# Side-chain swaps in a minibinder against an Lrp/AsnC ligand binding domain

The target is an Lrp/AsnC ligand binding domain-containing protein from a Marine Group I thaumarchaeote.

Target sequence: MNISYVLISCEVGAEKSILAELKSLESVKEVSGLFGGYDIIVKLEAMSEEEIKDIVVSKIRNLKKIRTIVVLTVKETQ

Starting binder sequence: SEEEQIKFDIRIISEAMGEIKGEDPPASLEDFDSPEALEYEANLNEKISEHARSKGNEELAEQFREAAEDNRAKLEALQ

This is the structural model for those sequences.
């Protein structure tokens, strides 16, 4: 299993709408607000890094009022 | 509980992100594996790993340490 933490920066006031959209995605394990330079963190779980990248490009990037997306991909330890 | 562990992990990541003030990420979605993205991600993953280890979350620390090593391996292959 591949896990990614997606860090999102958005326009002021867009957080609630973006959080609602993210919570509707099947691969999302957790969504939370952040303090600091990013506004939102999403934990994704998928079978491969390529699947995670596809989710980000096709379902997250197209959300309105996103400024920046960073994807940090890790693997579960054994 | 699993839900509590996920929230603790996210809290650790959030704290580490707070220490990285004022830096805009150079990475973009179309440049996932660009040298700039790999370097930014490696540094970020390492800082998250260090913070997680300082809080006793060895599993999260190892996950992010390994991710930083993967970023650096990809970066080295491009040079």
């Amino acid at each position: 299993m591949n896990i990614s933490y997606v860090l999102i920066s958005c326009e002021v006031g867009a957080e609630k709408s973006i959080l609602a959209e993210l919570k509707s995605l099947e691969s999302v394990k957790e969504v939370s607000g952040l303090f600091g330079g990013y506004d939102i963190i999403v934990k994704l779980e998928a079978m491969s890094e390529e699947e995670i990248k596809d989710i980000v490009v096709s379902k997250i990037r197209n959300l309105k009022k996103i400024r920046t997306i960073v994807v940090l991909t890790v693997k579960e330890t054994q | 509980s699993e839900e509590e562990q996920i929230k603790f992990d996210i809290r650790i990541i959030s704290e580490a992100m707070g220490e990285i003030k004022g830096e805009d990420p150079p990475a973009s979605l179309e440049d996932f594996d660009s040298p700039e993205a790999l370097e930014y991600e490696a540094n970020l993953n390492e800082k998250i790993s260090e913070h997680a280890r300082s809080k006793g979350n060895e599993e999260l620390a190892e996950q992010f340490r390994e991710a930083a090593e993967d970023n650096r391996a990809k970066l080295e292959a491009l040079q």

All structures and binding effects here are predicted by computation, not measured.

## Round 1: isoleucine 48 to valine, phenylalanine 64 to arginine, alanine 67 to proline

The starting binder is the first reference. Its Ile48, in helix 2, grazes target Leu72. In helix 3, Phe64 rests against target Tyr5, Leu72 and Val74, and Ala67 against Val74.

These swaps are predicted to make it bind far worse, and no reliable complex emerges. A charge on a hydrophobic patch and a proline within a helix are both plausible causes.

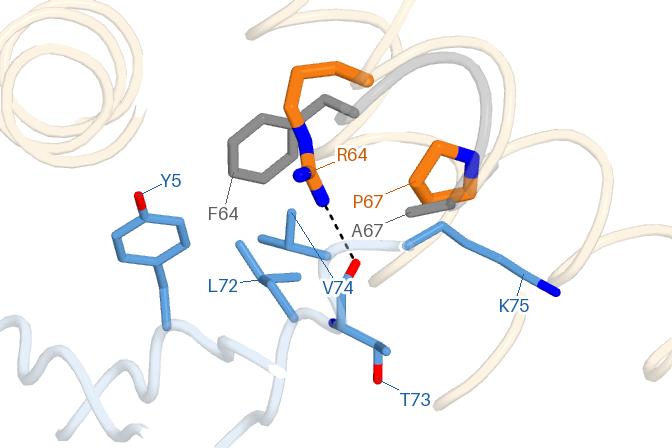
Phenylalanine 64 to arginine and alanine 67 to proline near target Tyr5, Leu72 and Val74, with old side chains gray, new ones orange and target residues blue. These views use one predicted model apiece and draw its polar contacts as dashes; a bond that most other predictions lack is treated as absent in the text.

## Round 2: serine 14 to isoleucine, glutamate 41 to methionine, phenylalanine 64 to serine

Binder Ser14, in helix 1, brushes target Leu34 and Phe35. Glu41, in helix 2, lies against target Leu72, which Phe64 also covers.

The variant's predicted hold is much weaker, and its placement is uncertain. Serine probably leaves the ring's space unfilled, though the other swaps may contribute.

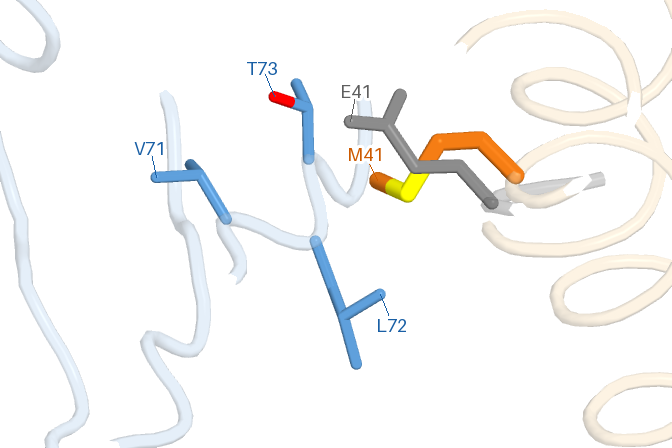
Glutamate 41 to methionine beside target Val71, Leu72 and Thr73.

## Round 3: leucine 29 to tyrosine, glutamine 63 to phenylalanine, phenylalanine 64 to valine

The binder's loop residue Leu29 skims target Arg61 and Ile69. In helix 3, Gln63 meets target Thr77, next to Phe64 on its hydrophobic patch.

The prediction is a large regression from the reference, without a dependable binding mode. Valine is hydrophobic but short, and a ring one position earlier may be unable to replace Phe64.

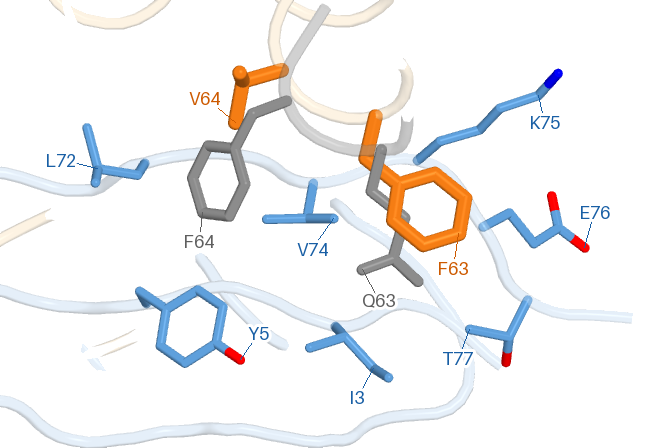
Glutamine 63 to phenylalanine and phenylalanine 64 to valine near target Tyr5, Leu72, Val74 and Thr77.

## Round 4: glutamate 59 to serine, phenylalanine 64 to tyrosine

In binder helix 3, Glu59 hydrogen-bonds to target Thr77, while Phe64 covers target Tyr5, Leu72 and Val74.

The predicted grip loosens sharply, leaving no trustworthy pose. Tyrosine keeps the ring, but its hydroxyl may fit poorly in nonpolar surroundings. The swap at 59 could share the blame.

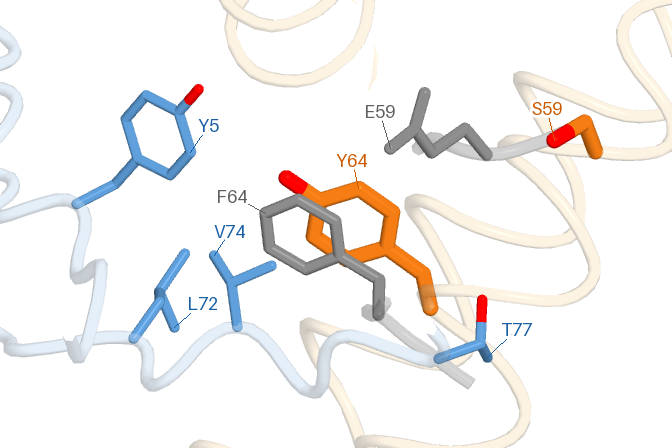
Phenylalanine 64 to tyrosine and glutamate 59 to serine near target Tyr5, Leu72, Val74 and Thr77.

## Round 5: isoleucine 6 to leucine, isoleucine 48 to valine, phenylalanine 64 to methionine

Binder Ile6, in helix 1, leans on target Glu30 and Lys43. Ile48 sits at the fringe of target Leu72, and Phe64 directly against it.

Computed binding strength seems far lower than for the reference. Leu6 retains only Glu30, Val48 loses touch, and Met64 merely grazes target Leu72, Thr73 and Val74. A flexible chain appears to substitute poorly for the flat ring.

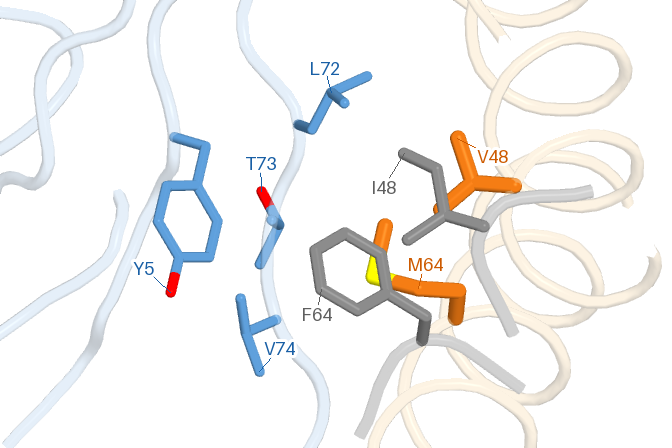
Phenylalanine 64 to methionine and isoleucine 48 to valine near target Tyr5, Leu72 and Val74.

## Round 6: methionine 17 to tyrosine, tyrosine 40 to glutamate

Binder Met17, in helix 1, contacts target Leu7 and Tyr38. Tyr40, in helix 2, hydrogen-bonds to that same Tyr38 and rests on target Val70.

With these swaps, the modelled binder appears to bind much less tightly. Tyr17 keeps methionine's partners, whereas Glu40 makes no lasting contact. Losing the ring and hydrogen bond at 40 is the likelier cause.

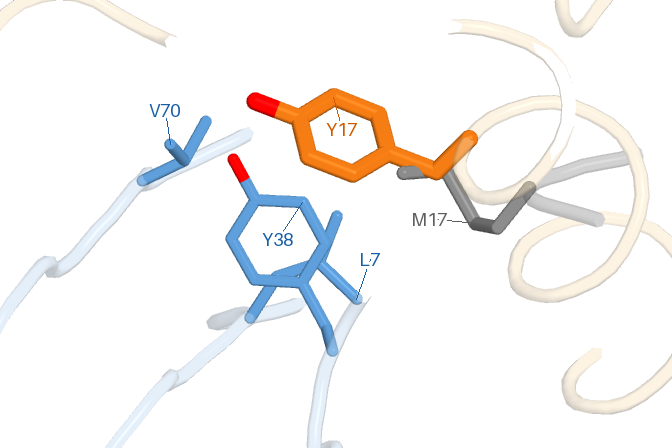
Methionine 17 to tyrosine beside target Leu7, Tyr38 and Val70.

## Round 7: leucine 44 to isoleucine, histidine 51 to phenylalanine

In binder helix 2, Leu44 presses on target Leu72, while His51 has no regular partner.

The swaps make no appreciable difference to predicted binding, so the reference stays. Ile44 still meets Leu72, and Phe51 remains unengaged. Similar size and hydrophobicity probably suffice at 44.

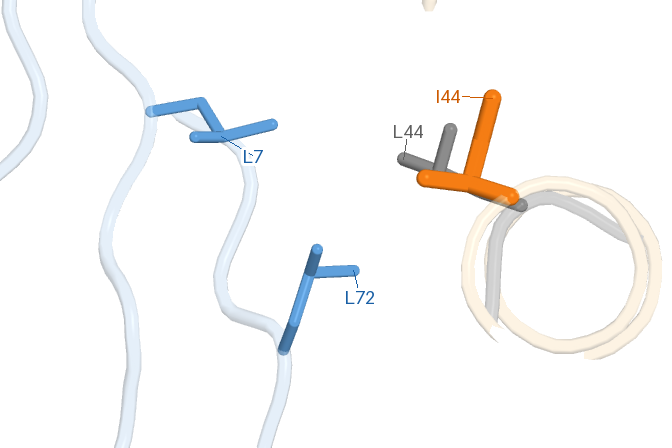
Leucine 44 to isoleucine beside target Leu7 and Leu72.

## Round 8: tyrosine 40 to leucine, leucine 44 to proline, leucine 60 to threonine

Binder Tyr40 engages target Tyr38 and Val70, and Leu44 meets target Leu72. Leu60, in helix 3, just reaches target Tyr5.

This variant's computed hold is far weaker. Leu40 loses the hydrogen bond and only brushes Val70, and Thr60 falls out of contact. Pro44 touches target Leu7 and Leu72 but may distort helix 2, adding to the likely cost of removing Tyr40.

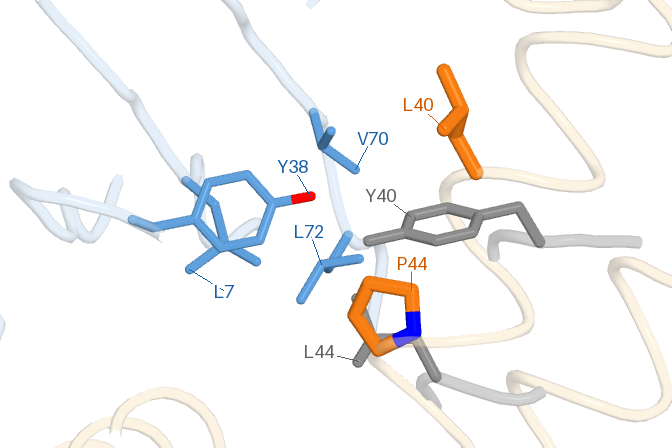
Leucine 44 to proline and tyrosine 40 to leucine near target Leu7, Tyr38, Val70 and Leu72.

## Round 9: phenylalanine 32 to glutamate, leucine 44 to tyrosine, glutamine 63 to tyrosine

The binder's loop residue Phe32 nestles against target Lys53, Val57 and Val71. Leu44 touches target Leu72, and Gln63 target Thr77.

The modelled result is a major regression from the reference. Both tyrosines hydrogen-bond to the target backbone, and Glu32 pairs with Lys53 but sits near the like-charged target Glu49. The binder shifts, losing the salt bridge from its Asp33 to Lys53. Repulsion or added bulk may outweigh the new bonds.

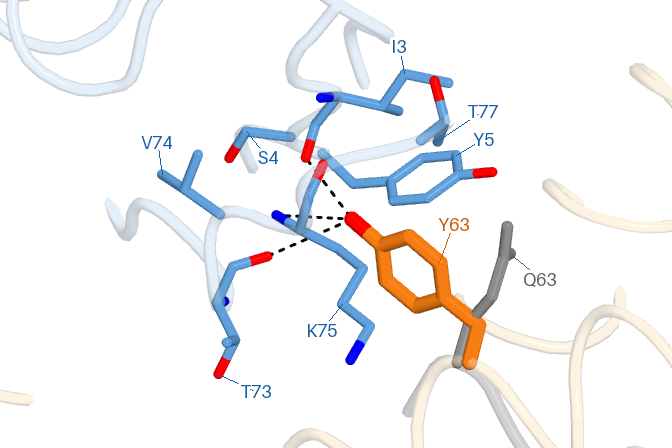
Glutamine 63 to tyrosine near target Ile3, Thr73, Lys75 and Thr77.

## Round 10: phenylalanine 32 to tyrosine, phenylalanine 64 to valine

Binder Phe32 lies on target Lys53, Val57 and Val71, and Phe64 on target Tyr5, Leu72 and Val74.

The predicted grip slackens greatly, with no credible pose. Every variant lacking Phe64 has fared badly, making that swap the main suspect and leaving Tyr32 hard to judge.

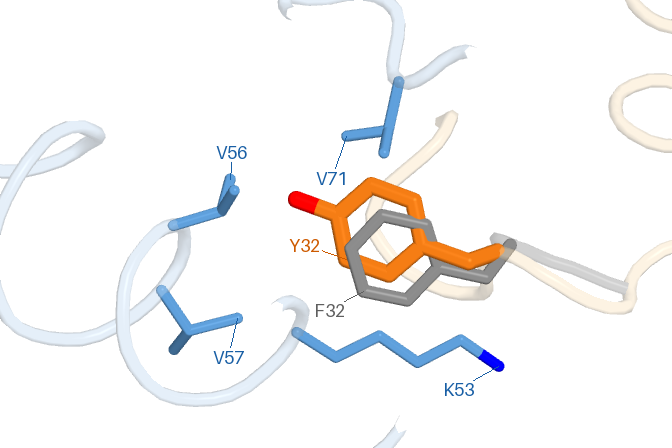
Phenylalanine 32 to tyrosine among target Lys53, Val56, Val57 and Val71.

## Round 11: isoleucine 10 to methionine, isoleucine 20 to valine, glutamate 59 to arginine

Binder Ile10, in helix 1, touches only target Glu30. Ile20, in a loop, has no stable partner, and Glu59 hydrogen-bonds to target Thr77.

Predicted binding strength seems higher than for the reference, and this variant takes its place. Met10 reaches across target Tyr5, Glu30, Ile41, Val42 and Lys43. Val20 grazes target Gly37, and Arg59 touches Thr77 without the hydrogen bond. Methionine's longer reach over the target's strands is the likeliest benefit, though it is not tested alone.

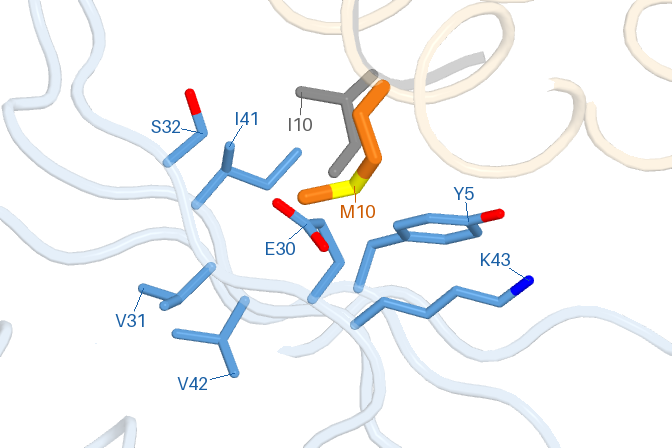
Isoleucine 10 to methionine near target Tyr5, Glu30, Ile41, Val42 and Lys43.

## Round 12: valine 20 to phenylalanine, glutamine 63 to glutamate

In the new reference, Val20 skims target Gly37. Binder Gln63 now rests on target Val74 and hydrogen-bonds to the backbone of Lys75.

With this pair, the binder appears to bind less tightly in the prediction, and neither swap is kept. Phe20 finds no partner, and Glu63 bonds to the backbone of target Thr77 instead. Losing glutamine's hydrogen-bond donor may matter, as may the added negative charge near target Glu76.

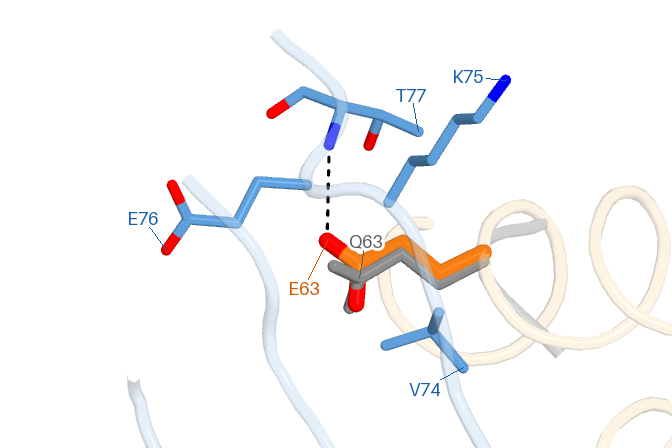
Glutamine 63 to glutamate beside target Val74, Lys75, Glu76 and Thr77.

## Round 13: isoleucine 6 to threonine, isoleucine 13 to leucine

In helix 1 of the reference, Ile6 touches target Glu30, and Ile13 lies against target Tyr5 and Ile41.

These swaps are predicted to make it bind better, and the variant becomes the reference. Thr6 meets both Glu30 and target Lys43, hydrogen-bonding to the lysine. Leu13 keeps the same partners, while binder Met17 gains target Leu34. A hydroxyl probably suits the charged patch better than a hydrocarbon does, although Leu13 may also help.

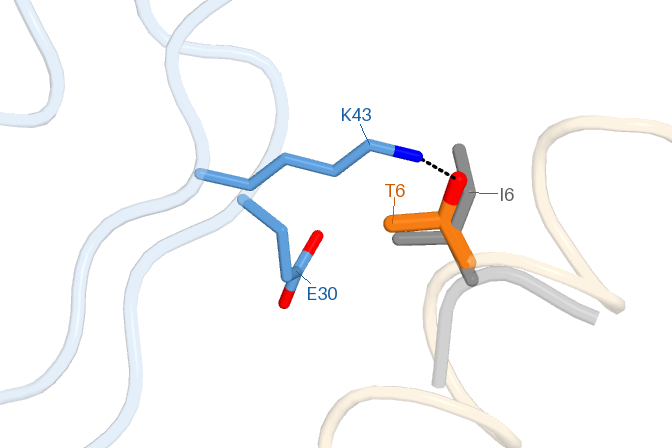
Isoleucine 6 to threonine beside target Glu30 and Lys43.

## Round 14: phenylalanine 32 to glutamine, lysine 74 to arginine

Binder Phe32 contacts target Lys53, Val56, Val57 and Val71. Binder Lys74, in helix 3, forms a salt bridge with target Glu49.

The predicted hold is essentially unchanged, so the reference stands. Gln32 only brushes the target, and the salt bridges from binder positions 33 and 74 vanish. Binder Leu29 gains target Val56, and Val20 forms a backbone hydrogen bond with target Gly37. These may compensate, or the lost contacts may contribute little.

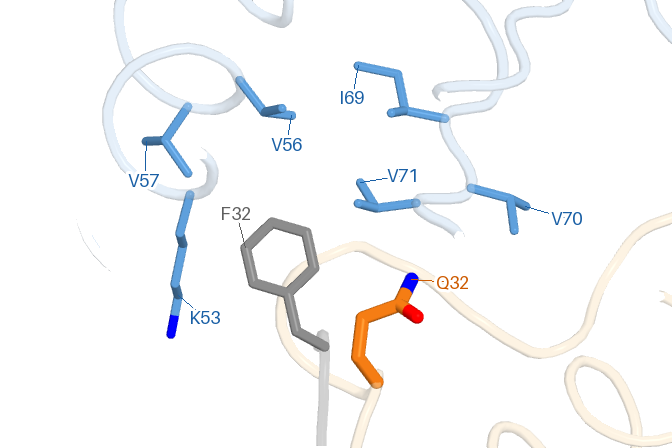
Phenylalanine 32 to glutamine near target Lys53, Val56, Val57 and Val71.

## Round 15: glutamate 41 to methionine, alanine 67 to glycine

Binder Glu41 lies against target Leu72, and Ala67 against target Val74.

The computed outcome is a regression from the reference, which is retained. Met41 keeps Leu72, but Gly67 makes only glancing contact, and binder Gln63 loses its side-chain bond to the backbone of target Lys75. Glycine removes a packing methyl group and tends to destabilize helices, making it the likelier culprit.

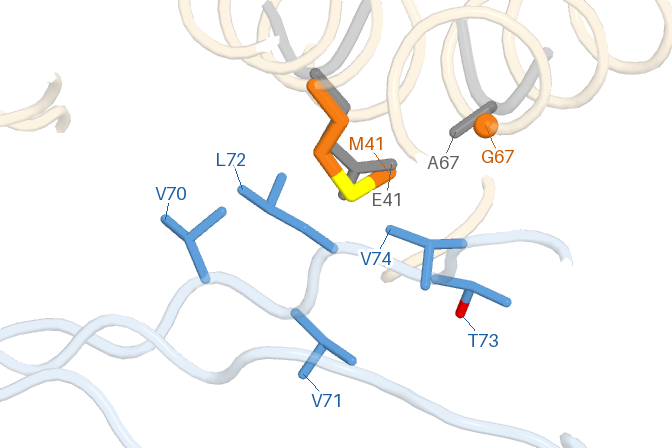
Glutamate 41 to methionine and alanine 67 to glycine near target Leu72, Thr73 and Val74.

## Round 16: glutamate 23 to proline, glutamate 41 to methionine, glutamate 66 to glutamine

Binder Glu41 touches target Leu72. Neither Glu23, in a loop, nor Glu66, in helix 3, consistently contacts the target.

The predicted grip neither tightens nor loosens, and the swaps are dropped. Pro23 settles on target Tyr38 and Thr68, Met41 stays on Leu72, and Gln66 remains free. Meanwhile binder Phe32 loses target Val56 and Val57, and Asp33 its salt bridge, so gains and losses may cancel. Met41 appears tolerable, which adds to the suspicion of Gly67 in round 15.

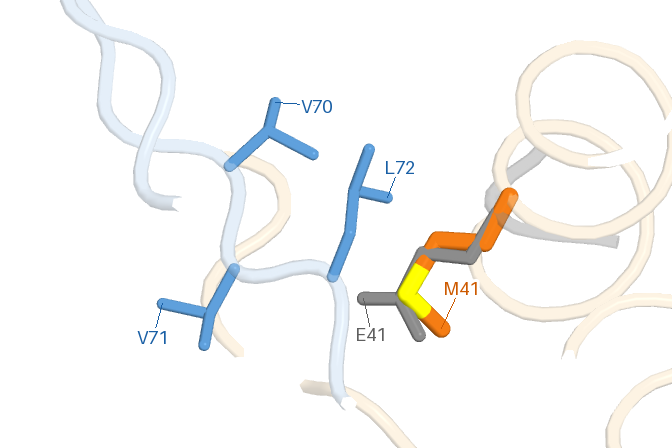
Glutamate 41 to methionine beside target Val70, Val71 and Leu72.

## The resulting binder

The best design is the reference from round 13, carrying Thr6, Met10, Leu13, Val20 and Arg59. Its interface is modelled with confidence, and it is predicted to bind better than the starting design.

Final binder sequence: SEEEQTKFDMRILSEAMGEVKGEDPPASLEDFDSPEALEYEANLNEKISEHARSKGNERLAEQFREAAEDNRAKLEALQ

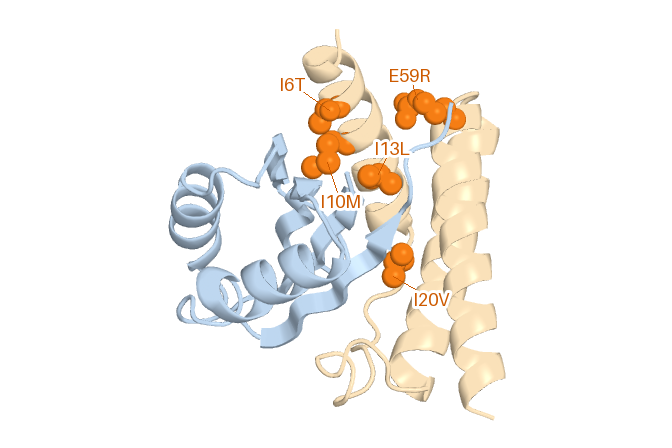
The whole final complex, with the target pale blue, the binder pale orange and side chains that differ from the start as orange spheres.

## What this target wants from a binder

The predictions favor hydrophobic coverage of the target's strands. Binder Phe64, on target Tyr5 and Val74, and Tyr40, on target Val70 and bonded to Tyr38, look most important. Every variant replacing either fares far worse, though always alongside other swaps. Leucine or isoleucine at binder position 44 suits target Leu72, and alanine at 67 suits Val74.

Along binder helix 1, the favored combination is a small hydrogen-bonding residue at 6 for target Lys43, a long, flexible methionine at 10, and hydrophobic residues at 13 and 17. At 63, glutamine bonded to the target backbone is the preferred choice. Binder Phe32 and the salt bridges from Asp33 and Lys74 seem more negotiable.

The predictions argue against proline or glycine at helical contact positions, negative charge near target Glu49, and trading the rings at 40 and 64 for new contacts elsewhere.